# A helical minibinder against a DUF3221 domain-containing protein

The surface covered by this binder is a patch of strands, loops and a short stretch of helix on a DUF3221 domain-containing protein from Bacillaceae. The 94-residue minibinder approached it mainly through its first and second helices. Every structure and binding outcome described here was computed, not measured.

Target sequence: MRKMILLMTSISIFLVSCSGTKSFEGRISDIKKGYFEVDCSKEVLKDEKNSETAGYPCTVKLTDQTVFTDNHGKKLKARHFTTGLDIKVVLADRKKISKSKESRTVDASEIVLLN

Starting binder sequence: SILGEQEAIIEKLKPLKPVRSVINKMIEALNAQTGPKSAADEALKKAVYAAFVVIGEPVIDLEDEYYALEDEYIAETGEPPEKDEATIALLESQ

Predicted structure:
Amino acid sequence: MRKMILLMTSISIFLVSCSGTKSFEGRISDIKKGYFEVDCSKEVLKDEKNSETAGYPCTVKLTDQTVFTDNHGKKLKARHFTTGLDIKVVLADRKKISKSKESRTVDASEIVLLN
Amino acid sequence: SILGEQEAIIEKLKPLKPVRSVINKMIEALNAQTGPKSAADEALKKAVYAAFVVIGEPVIDLEDEYYALEDEYIAETGEPPEKDEATIALLESQ
């Protein structure tokens, strides 16, 4: 009895920790002061049965903590990036990214250039 | 002199920034394409992206040095150096 209750409690704790994403991949659609606009449609629509091809932009905020790298770990600067590049956005905090504008506004801890 | 060093940087930027701008326009054209993409299309896109980043390293370094010299000039004189129209256009280009 006591051992079975502890096991079920432990399983429940692990299930709660799986929500949201730590990162996503997308293409830069625009560059503004302080943020990248990134097509995050793949992440937004990953759980949809009838996924459309319509774009969902993410506002990816760049902070003084944001690190820029290439896919080999070489440090870059924000100005190495332009519209049309494919990137991996590593989020500052795990977040569920969905269709709402609030869910698509995120802080980046790292921007990785993908080729 | 500060102004002389800035002029030397502008001369180094003159051949580099137009090349970077052309590569950026190639990226825009590649991204505007629709329809199925071949393996050759993806390889070309990857090469063009790599070229944009590589040419960007000296451009970014030269621009950073240019503006560091501007800050030094302001610290010594109290005002920014005058720029002609061609210099402004070059610095504002991609």

Each variant was made from, and compared with, the working design, meaning the best binder up to that point. Replacements were always in the binder.

## The first helix and the target's Gly84

The first variant changed asparagine 31 to leucine. Asn31 had rested on the target's Gly84 and hydrogen-bonded to its backbone. The predicted consequence was impaired binding, and the variant had no reliable position on the target. Leucine is similar in size but lacks the amide, so it may have covered a polar backbone group without satisfying it.

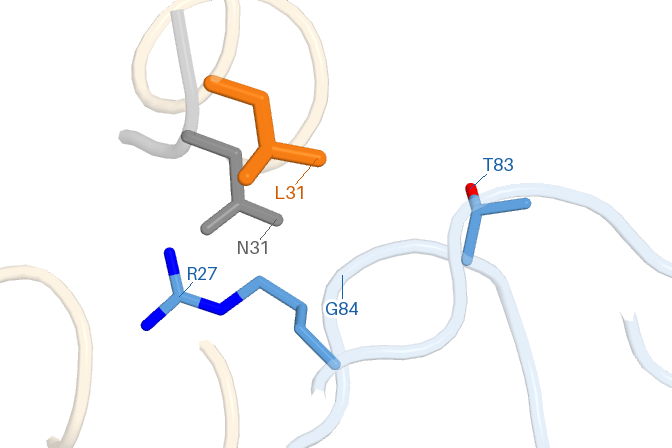
Asparagine 31 to leucine near target Arg27, Thr83 and Gly84, with the old side chain gray, the new one orange and target residues blue. Each close-up shows one of several predicted models, with close polar atoms joined by dashes; a bond that most other predictions lack is treated as absent in the text.

The next combined isoleucine 27 to leucine with aspartate 64 to asparagine. Ile27 had lain against the target's Gly84, while Asp64, on the second helix, had formed salt bridges with the target's Lys77 and Arg79. With both in the sequence, predicted affinity was lower, and the docking became uncertain. Either the altered branching or the lost charge could have been responsible.

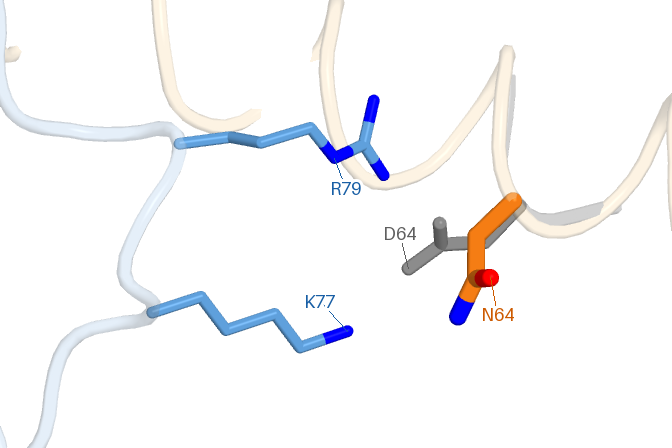
Aspartate 64 to asparagine, overlaid on the earlier pose, with target Lys77 and Arg79.

Isoleucine 27 to methionine was then paired with lysine 45 to phenylalanine. Ile27 had touched the target's Gly84, and Lys45 had sat near a like charge, the target's Arg27. The pair was classed as affinity-lowering in the prediction, and no dependable complex emerged. Any relief of repulsion was apparently outweighed, though the cost could not be assigned to either replacement.

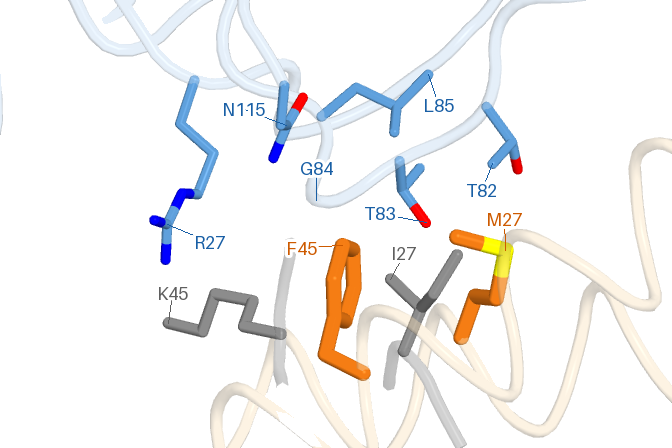
Isoleucine 27 to methionine and lysine 45 to phenylalanine, with target Arg27, Thr82 to Leu85 and Asn115.

## The charged and aromatic contacts of the second helix

Aspartate 64 to tyrosine replaced the partner of the target's Lys77 and Arg79. The model suggested that this hindered recognition, and it could not place the binder with confidence. An aromatic ring can stack against a cation, but here that seemed a poor substitute for a carboxylate.

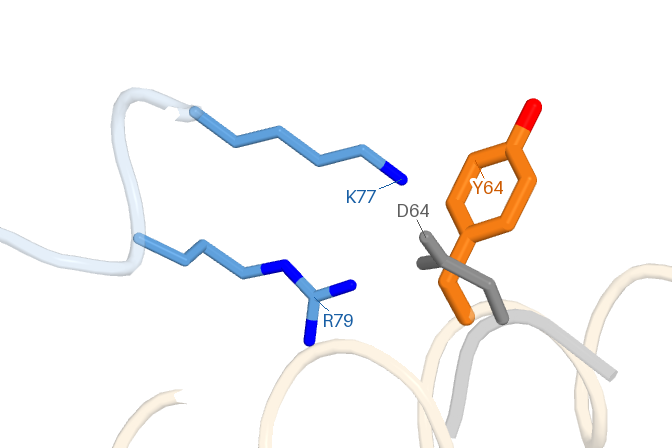
Aspartate 64 to tyrosine, overlaid on the earlier pose, with target Lys77 and Arg79.

Aspartate 64 to glutamine put a neutral amide at the site of the same two salt bridges. The binder was now predicted to bind less readily, with no settled orientation. Glutamine can still form hydrogen bonds, which suggested that polarity alone was insufficient.

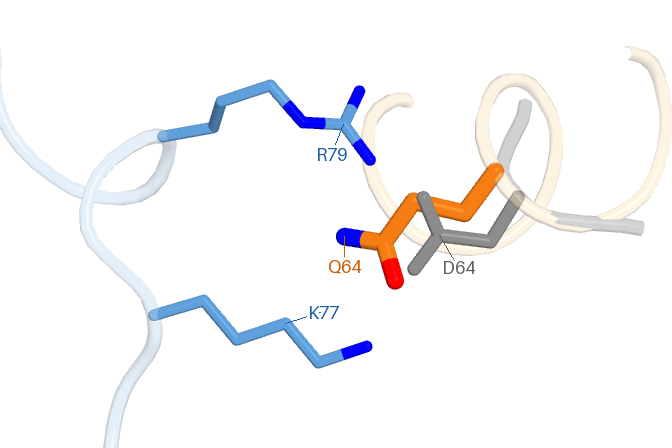
Glutamine in place of aspartate 64, superimposed on the earlier pose beside target Lys77 and Arg79.

Tyrosine 49 to aspartate changed a residue that had covered the target's Gly84 and Leu85 and hydrogen-bonded to the Gly84 backbone. The modelled interaction was undermined, leaving the binding geometry unresolved. A short, charged side chain probably could neither span that distance nor cover the leucine.

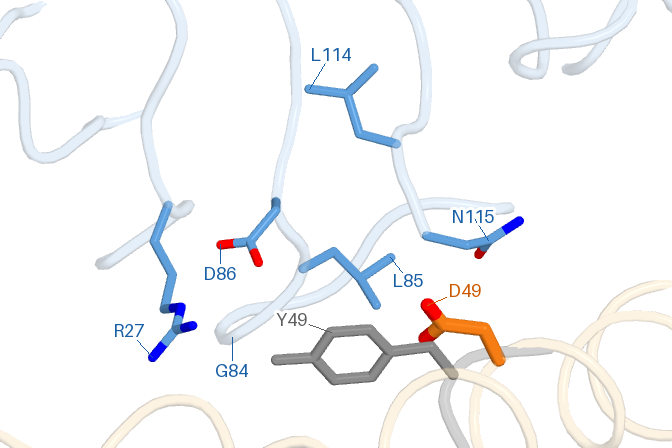
Tyrosine 49 to aspartate, overlaid on the earlier pose, with target Arg27, Gly84 to Asp86, Leu114 and Asn115.

Tyrosine 49 to phenylalanine came together with isoleucine 60 to lysine. Tyr49 had met the target's Gly84 and Leu85. Ile60 had leaned on the target's Arg79 and His80, with a hydrogen bond from its own backbone to Arg79. Impairment was predicted, and no trustworthy arrangement was found. Losing the hydroxyl and setting a positive charge beside an arginine were both plausible causes.

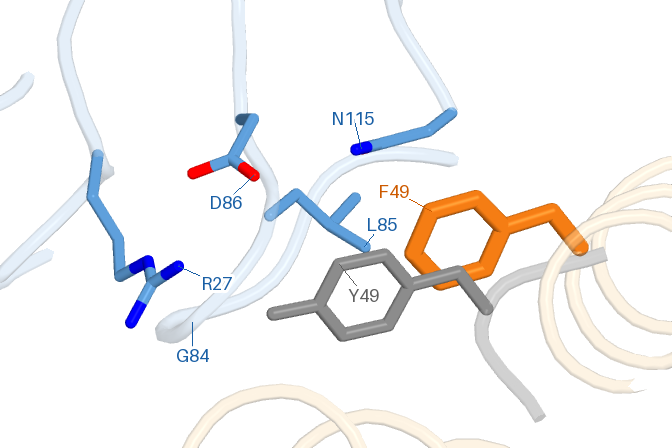
Tyrosine 49 to phenylalanine, with target Arg27, Gly84 to Asp86 and Asn115.

## Around the target's Arg79 and His80

Aspartate 64 to leucine offered a hydrocarbon where the target's Lys77 and Arg79 had met a carboxylate. Once leucine was present, computed affinity fell and the complex was poorly defined. Amide, aromatic and aliphatic replacements had now all fared worse, and their shared lack of negative charge was the simplest explanation.

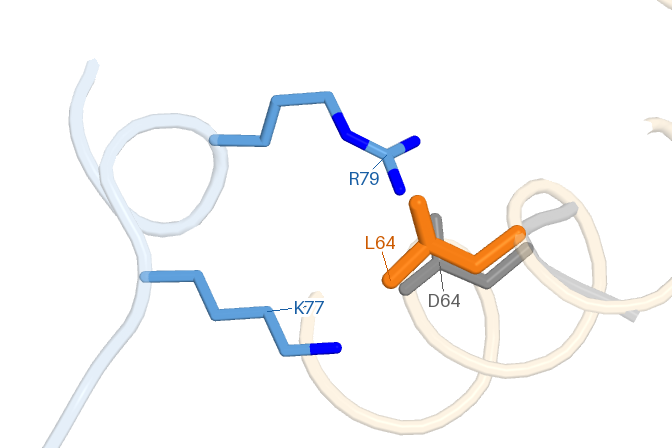
Leucine in place of aspartate 64, superimposed on the earlier pose beside target Lys77 and Arg79.

Isoleucine 60 to aspartate altered the side chain lying against the target's Arg79 and His80. This variant was predicted to be affinity-lowering, and its placement was doubtful. Nearby positive charge evidently did not guarantee a home for an acid. The carboxylate may have been shielded from water without reaching a partner.

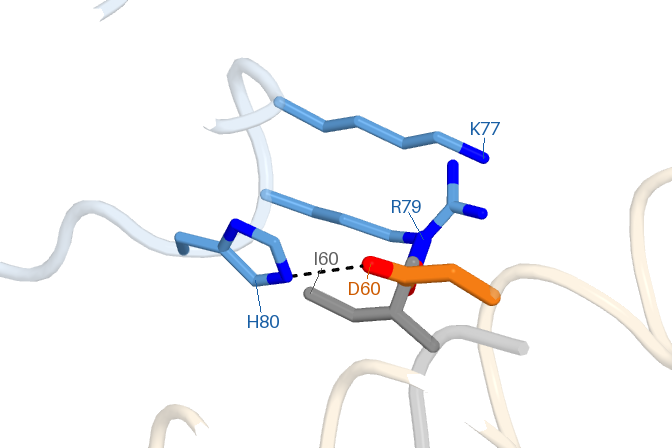
Isoleucine 60 to aspartate, with target Lys77, Arg79 and His80.

Arginine 20 to glutamate reversed the charge of a first-helix residue that had hydrogen-bonded to the backbone of the target's Arg79. According to the model, recognition was hindered, and no convincing binding mode remained. Arginine can donate a hydrogen bond to a backbone carbonyl, whereas glutamate would probably repel it. The starting sequence was still the working design.

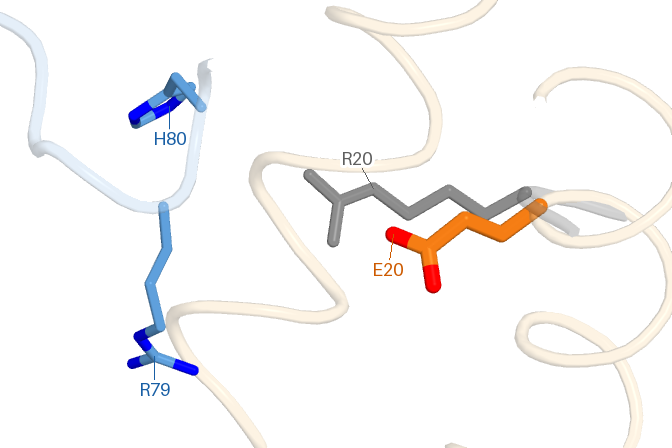
Arginine 20 to glutamate, overlaid on the earlier pose, with target Arg79 and His80.

Glycine 56 to serine was joined by glutamate 57 to aspartate. Gly56 had made no consistent contact, while Glu57 had formed a salt bridge with the target's Lys74 and touched its His80. The binder was now predicted to bind more readily, and this variant became the working design.

Ser56 settled against the target's His80, and Asp57 hydrogen-bonded to that histidine, giving up Lys74. The binder's Asn24 and Glu28 gained hydrogen bonds to the target's Thr83, the former to its backbone, while Val53 lost the target's Leu113. The two short polar side chains may have reseated the helices around His80, but their separate contributions were unknown.

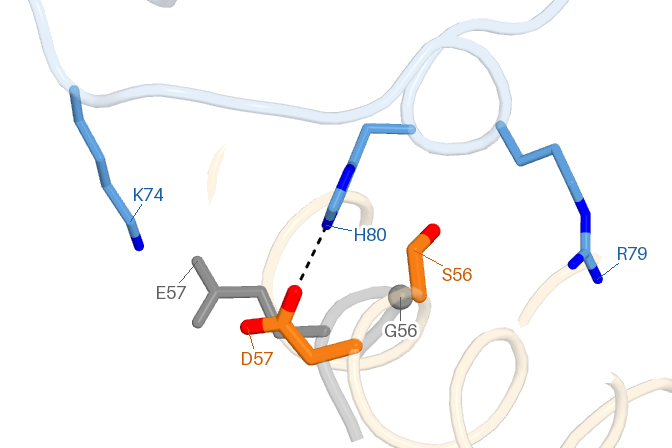
Glycine 56 to serine and glutamate 57 to aspartate, with target Lys74, Arg79 and His80.

## Along the two helices

Isoleucine 27 to valine trimmed one carbon from a side chain that now touched the target's Gly84 and Leu85. The predicted interaction was weakened, and the binder lacked a well-defined seat. Valine may have fallen short of the surface. Together with the earlier leucine and methionine variants, both of which carried a second replacement, this hinted that isoleucine's particular shape mattered.

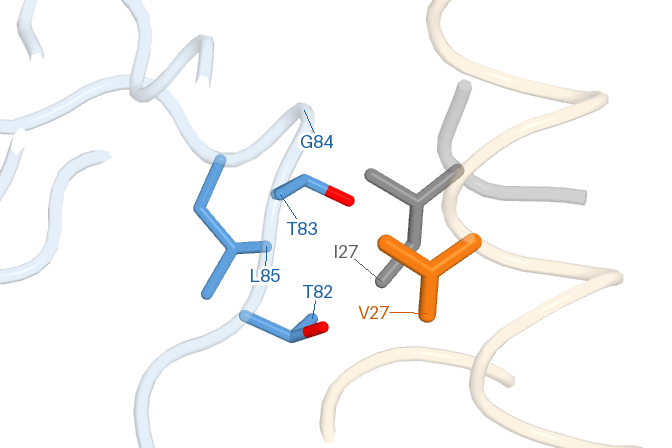
Isoleucine 27 to valine, with target Thr82 to Leu85.

Lysine 45 to arginine accompanied isoleucine 60 to leucine. Lys45, still near the target's Arg27, by now formed a salt bridge with its Asp86, and Ile60 lay against its Arg79 and His80. Severe impairment was predicted, with no credible docked structure. Both replacements preserved chemical class, so shape was a likely cause, although neither was examined alone.

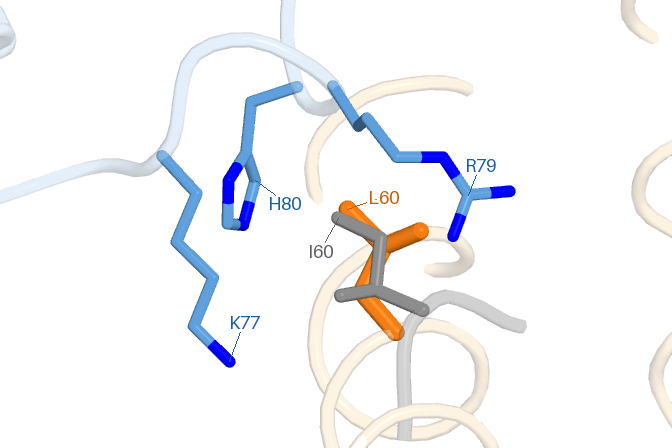
Isoleucine 60 to leucine, with target Lys77, Arg79 and His80.

Valine 22 to glutamate changed a first-helix residue with no lasting target contact. With glutamate in the sequence, predicted affinity was much higher, and the replacement was carried forward. Glu22 made no lasting contact either, so the contacts did not explain the gain. Glutamate favors helices more than valine does and might have steadied the fold, but that was conjecture.

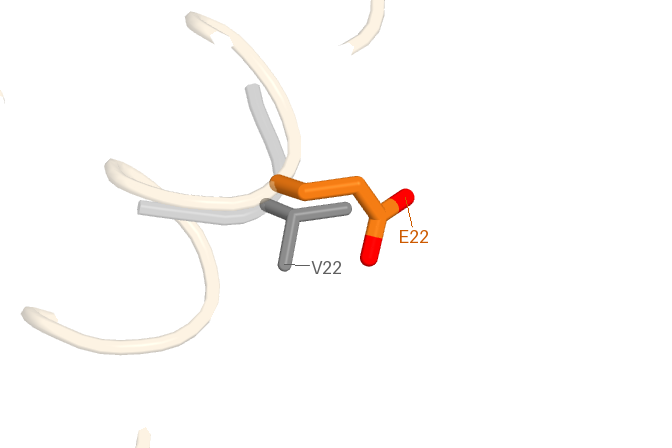
Valine 22 to glutamate, with no target residue close enough to be drawn.

Isoleucine 60 to glycine removed the side chain that had rested on the target's Arg79 and His80. The variant was predicted to be affinity-enhancing and became the working design.

Gly60 only grazed the target's Arg79. On the first helix, Asn24 gained another hydrogen bond to the target's Thr83, Glu28 came to rest against that threonine, and Asn31 now bonded to the target's Arg27 through its backbone instead of its side chain. Arg20 lost its bond to the target's Arg79 backbone, and Ile27 left the target's Gly84. Vacating position 60 may have let the helices settle differently, which the lysine, aspartate and leucine tried in earlier backgrounds would not have allowed.

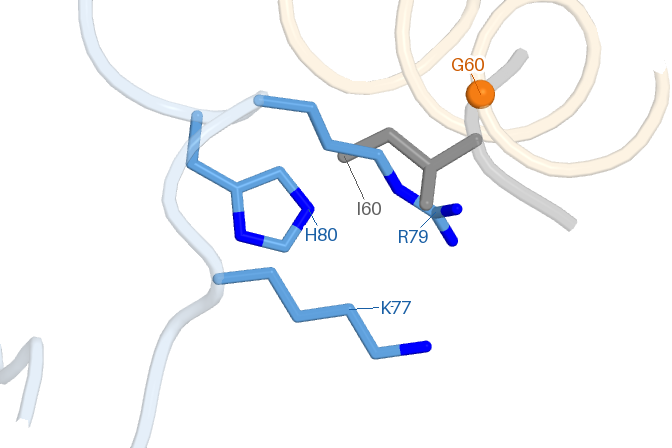
Isoleucine 60 to glycine, with target Lys77, Arg79 and His80.

## The target's Thr82 and Thr83

Asparagine 24 to lysine was combined with valine 53 to alanine. Asn24 had nestled against the target's Thr82 and hydrogen-bonded to both threonines, including the Thr83 backbone, while Val53 had contacted the target's His80. The model indicated that recognition was greatly hindered. Lys24 still touched Thr82 but made none of those bonds, Ala53 scarcely reached His80, and the binder's Phe52 lost the target's Phe81. Both the polar network and the nonpolar packing had thinned, so either could have driven the decline.

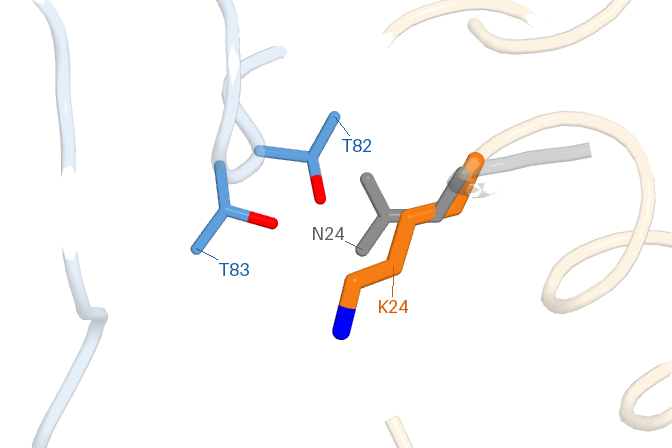
Asparagine 24 to lysine, with target Thr82 and Thr83.

Glutamate 28 to leucine replaced a residue that had both lain against and hydrogen-bonded to the target's Thr83. The binder was predicted to bind about as before, and the working design kept glutamate. Leu28 retained the packing without the hydrogen bond, suggesting that this bond added little or that nonpolar contact made up for it.

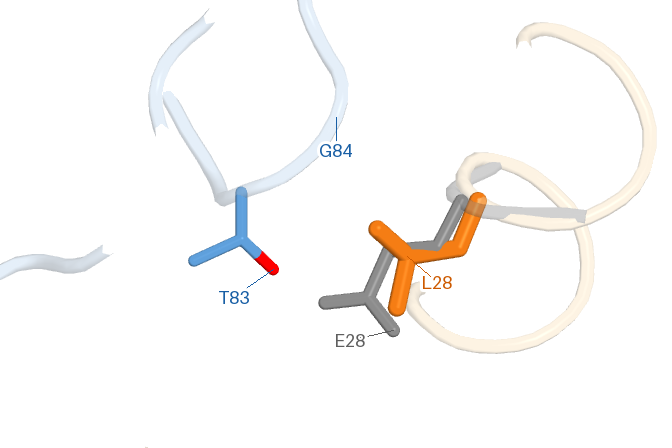
Glutamate 28 to leucine, with target Thr83 and Gly84.

## What the surface favored

The best design carried four replacements: valine 22 to glutamate, glycine 56 to serine, glutamate 57 to aspartate and isoleucine 60 to glycine. It was predicted to bind far better than the starting binder, with a confidently modelled interface.

Final binder sequence: SILGEQEAIIEKLKPLKPVRSEINKMIEALNAQTGPKSAADEALKKAVYAAFVVISDPVGDLEDEYYALEDEYIAETGEPPEKDEATIALLESQ

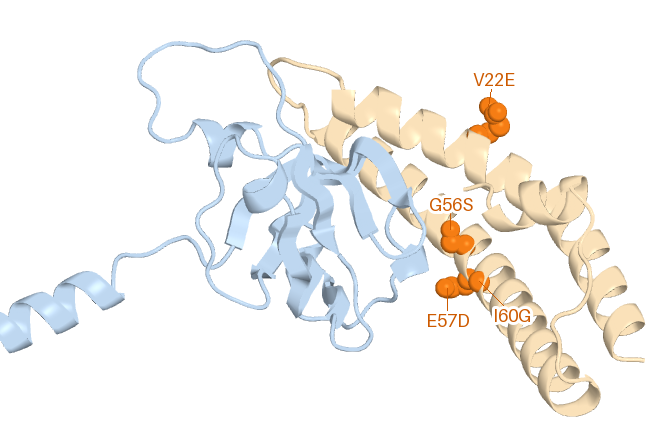
The final complex, with the target pale blue, the binder pale orange and the side chains that differ from the start shown as orange spheres.

The predictions favored a binder that followed the target from Arg79 to Leu85. At one end, the binder's Asp57, Asp61 and Asp64 all formed salt bridges with the target's Arg79, and Asp57 also hydrogen-bonded to its His80. A small serine at position 56 and no side chain at 60 accompanied this acidic cluster.

In the middle, the binder's Phe52 covered the target's His80, Phe81 and Thr82, and Val53 added packing on His80. Tyr49 lay on the target's Leu85 and Leu113 and bonded to its His80 backbone, while Ile27 also met Leu85. The first helix supplied short amides, Asn24 for the target's two threonines and Asn31 for its Gly84 backbone. Position 28 accepted glutamate or leucine, and glutamate was preferred at 22, away from the interface.

The predictions argued against neutral residues at binder position 64, leucine at 31, valine at 27, and aspartate at 49 or 60. Glutamate at 20 was also disfavored, at least while Arg20 still reached the target. They favored acids placed to meet the target's Arg79, aromatic and branched side chains over its nonpolar patches, and compact hydrogen-bonding groups along its exposed backbone.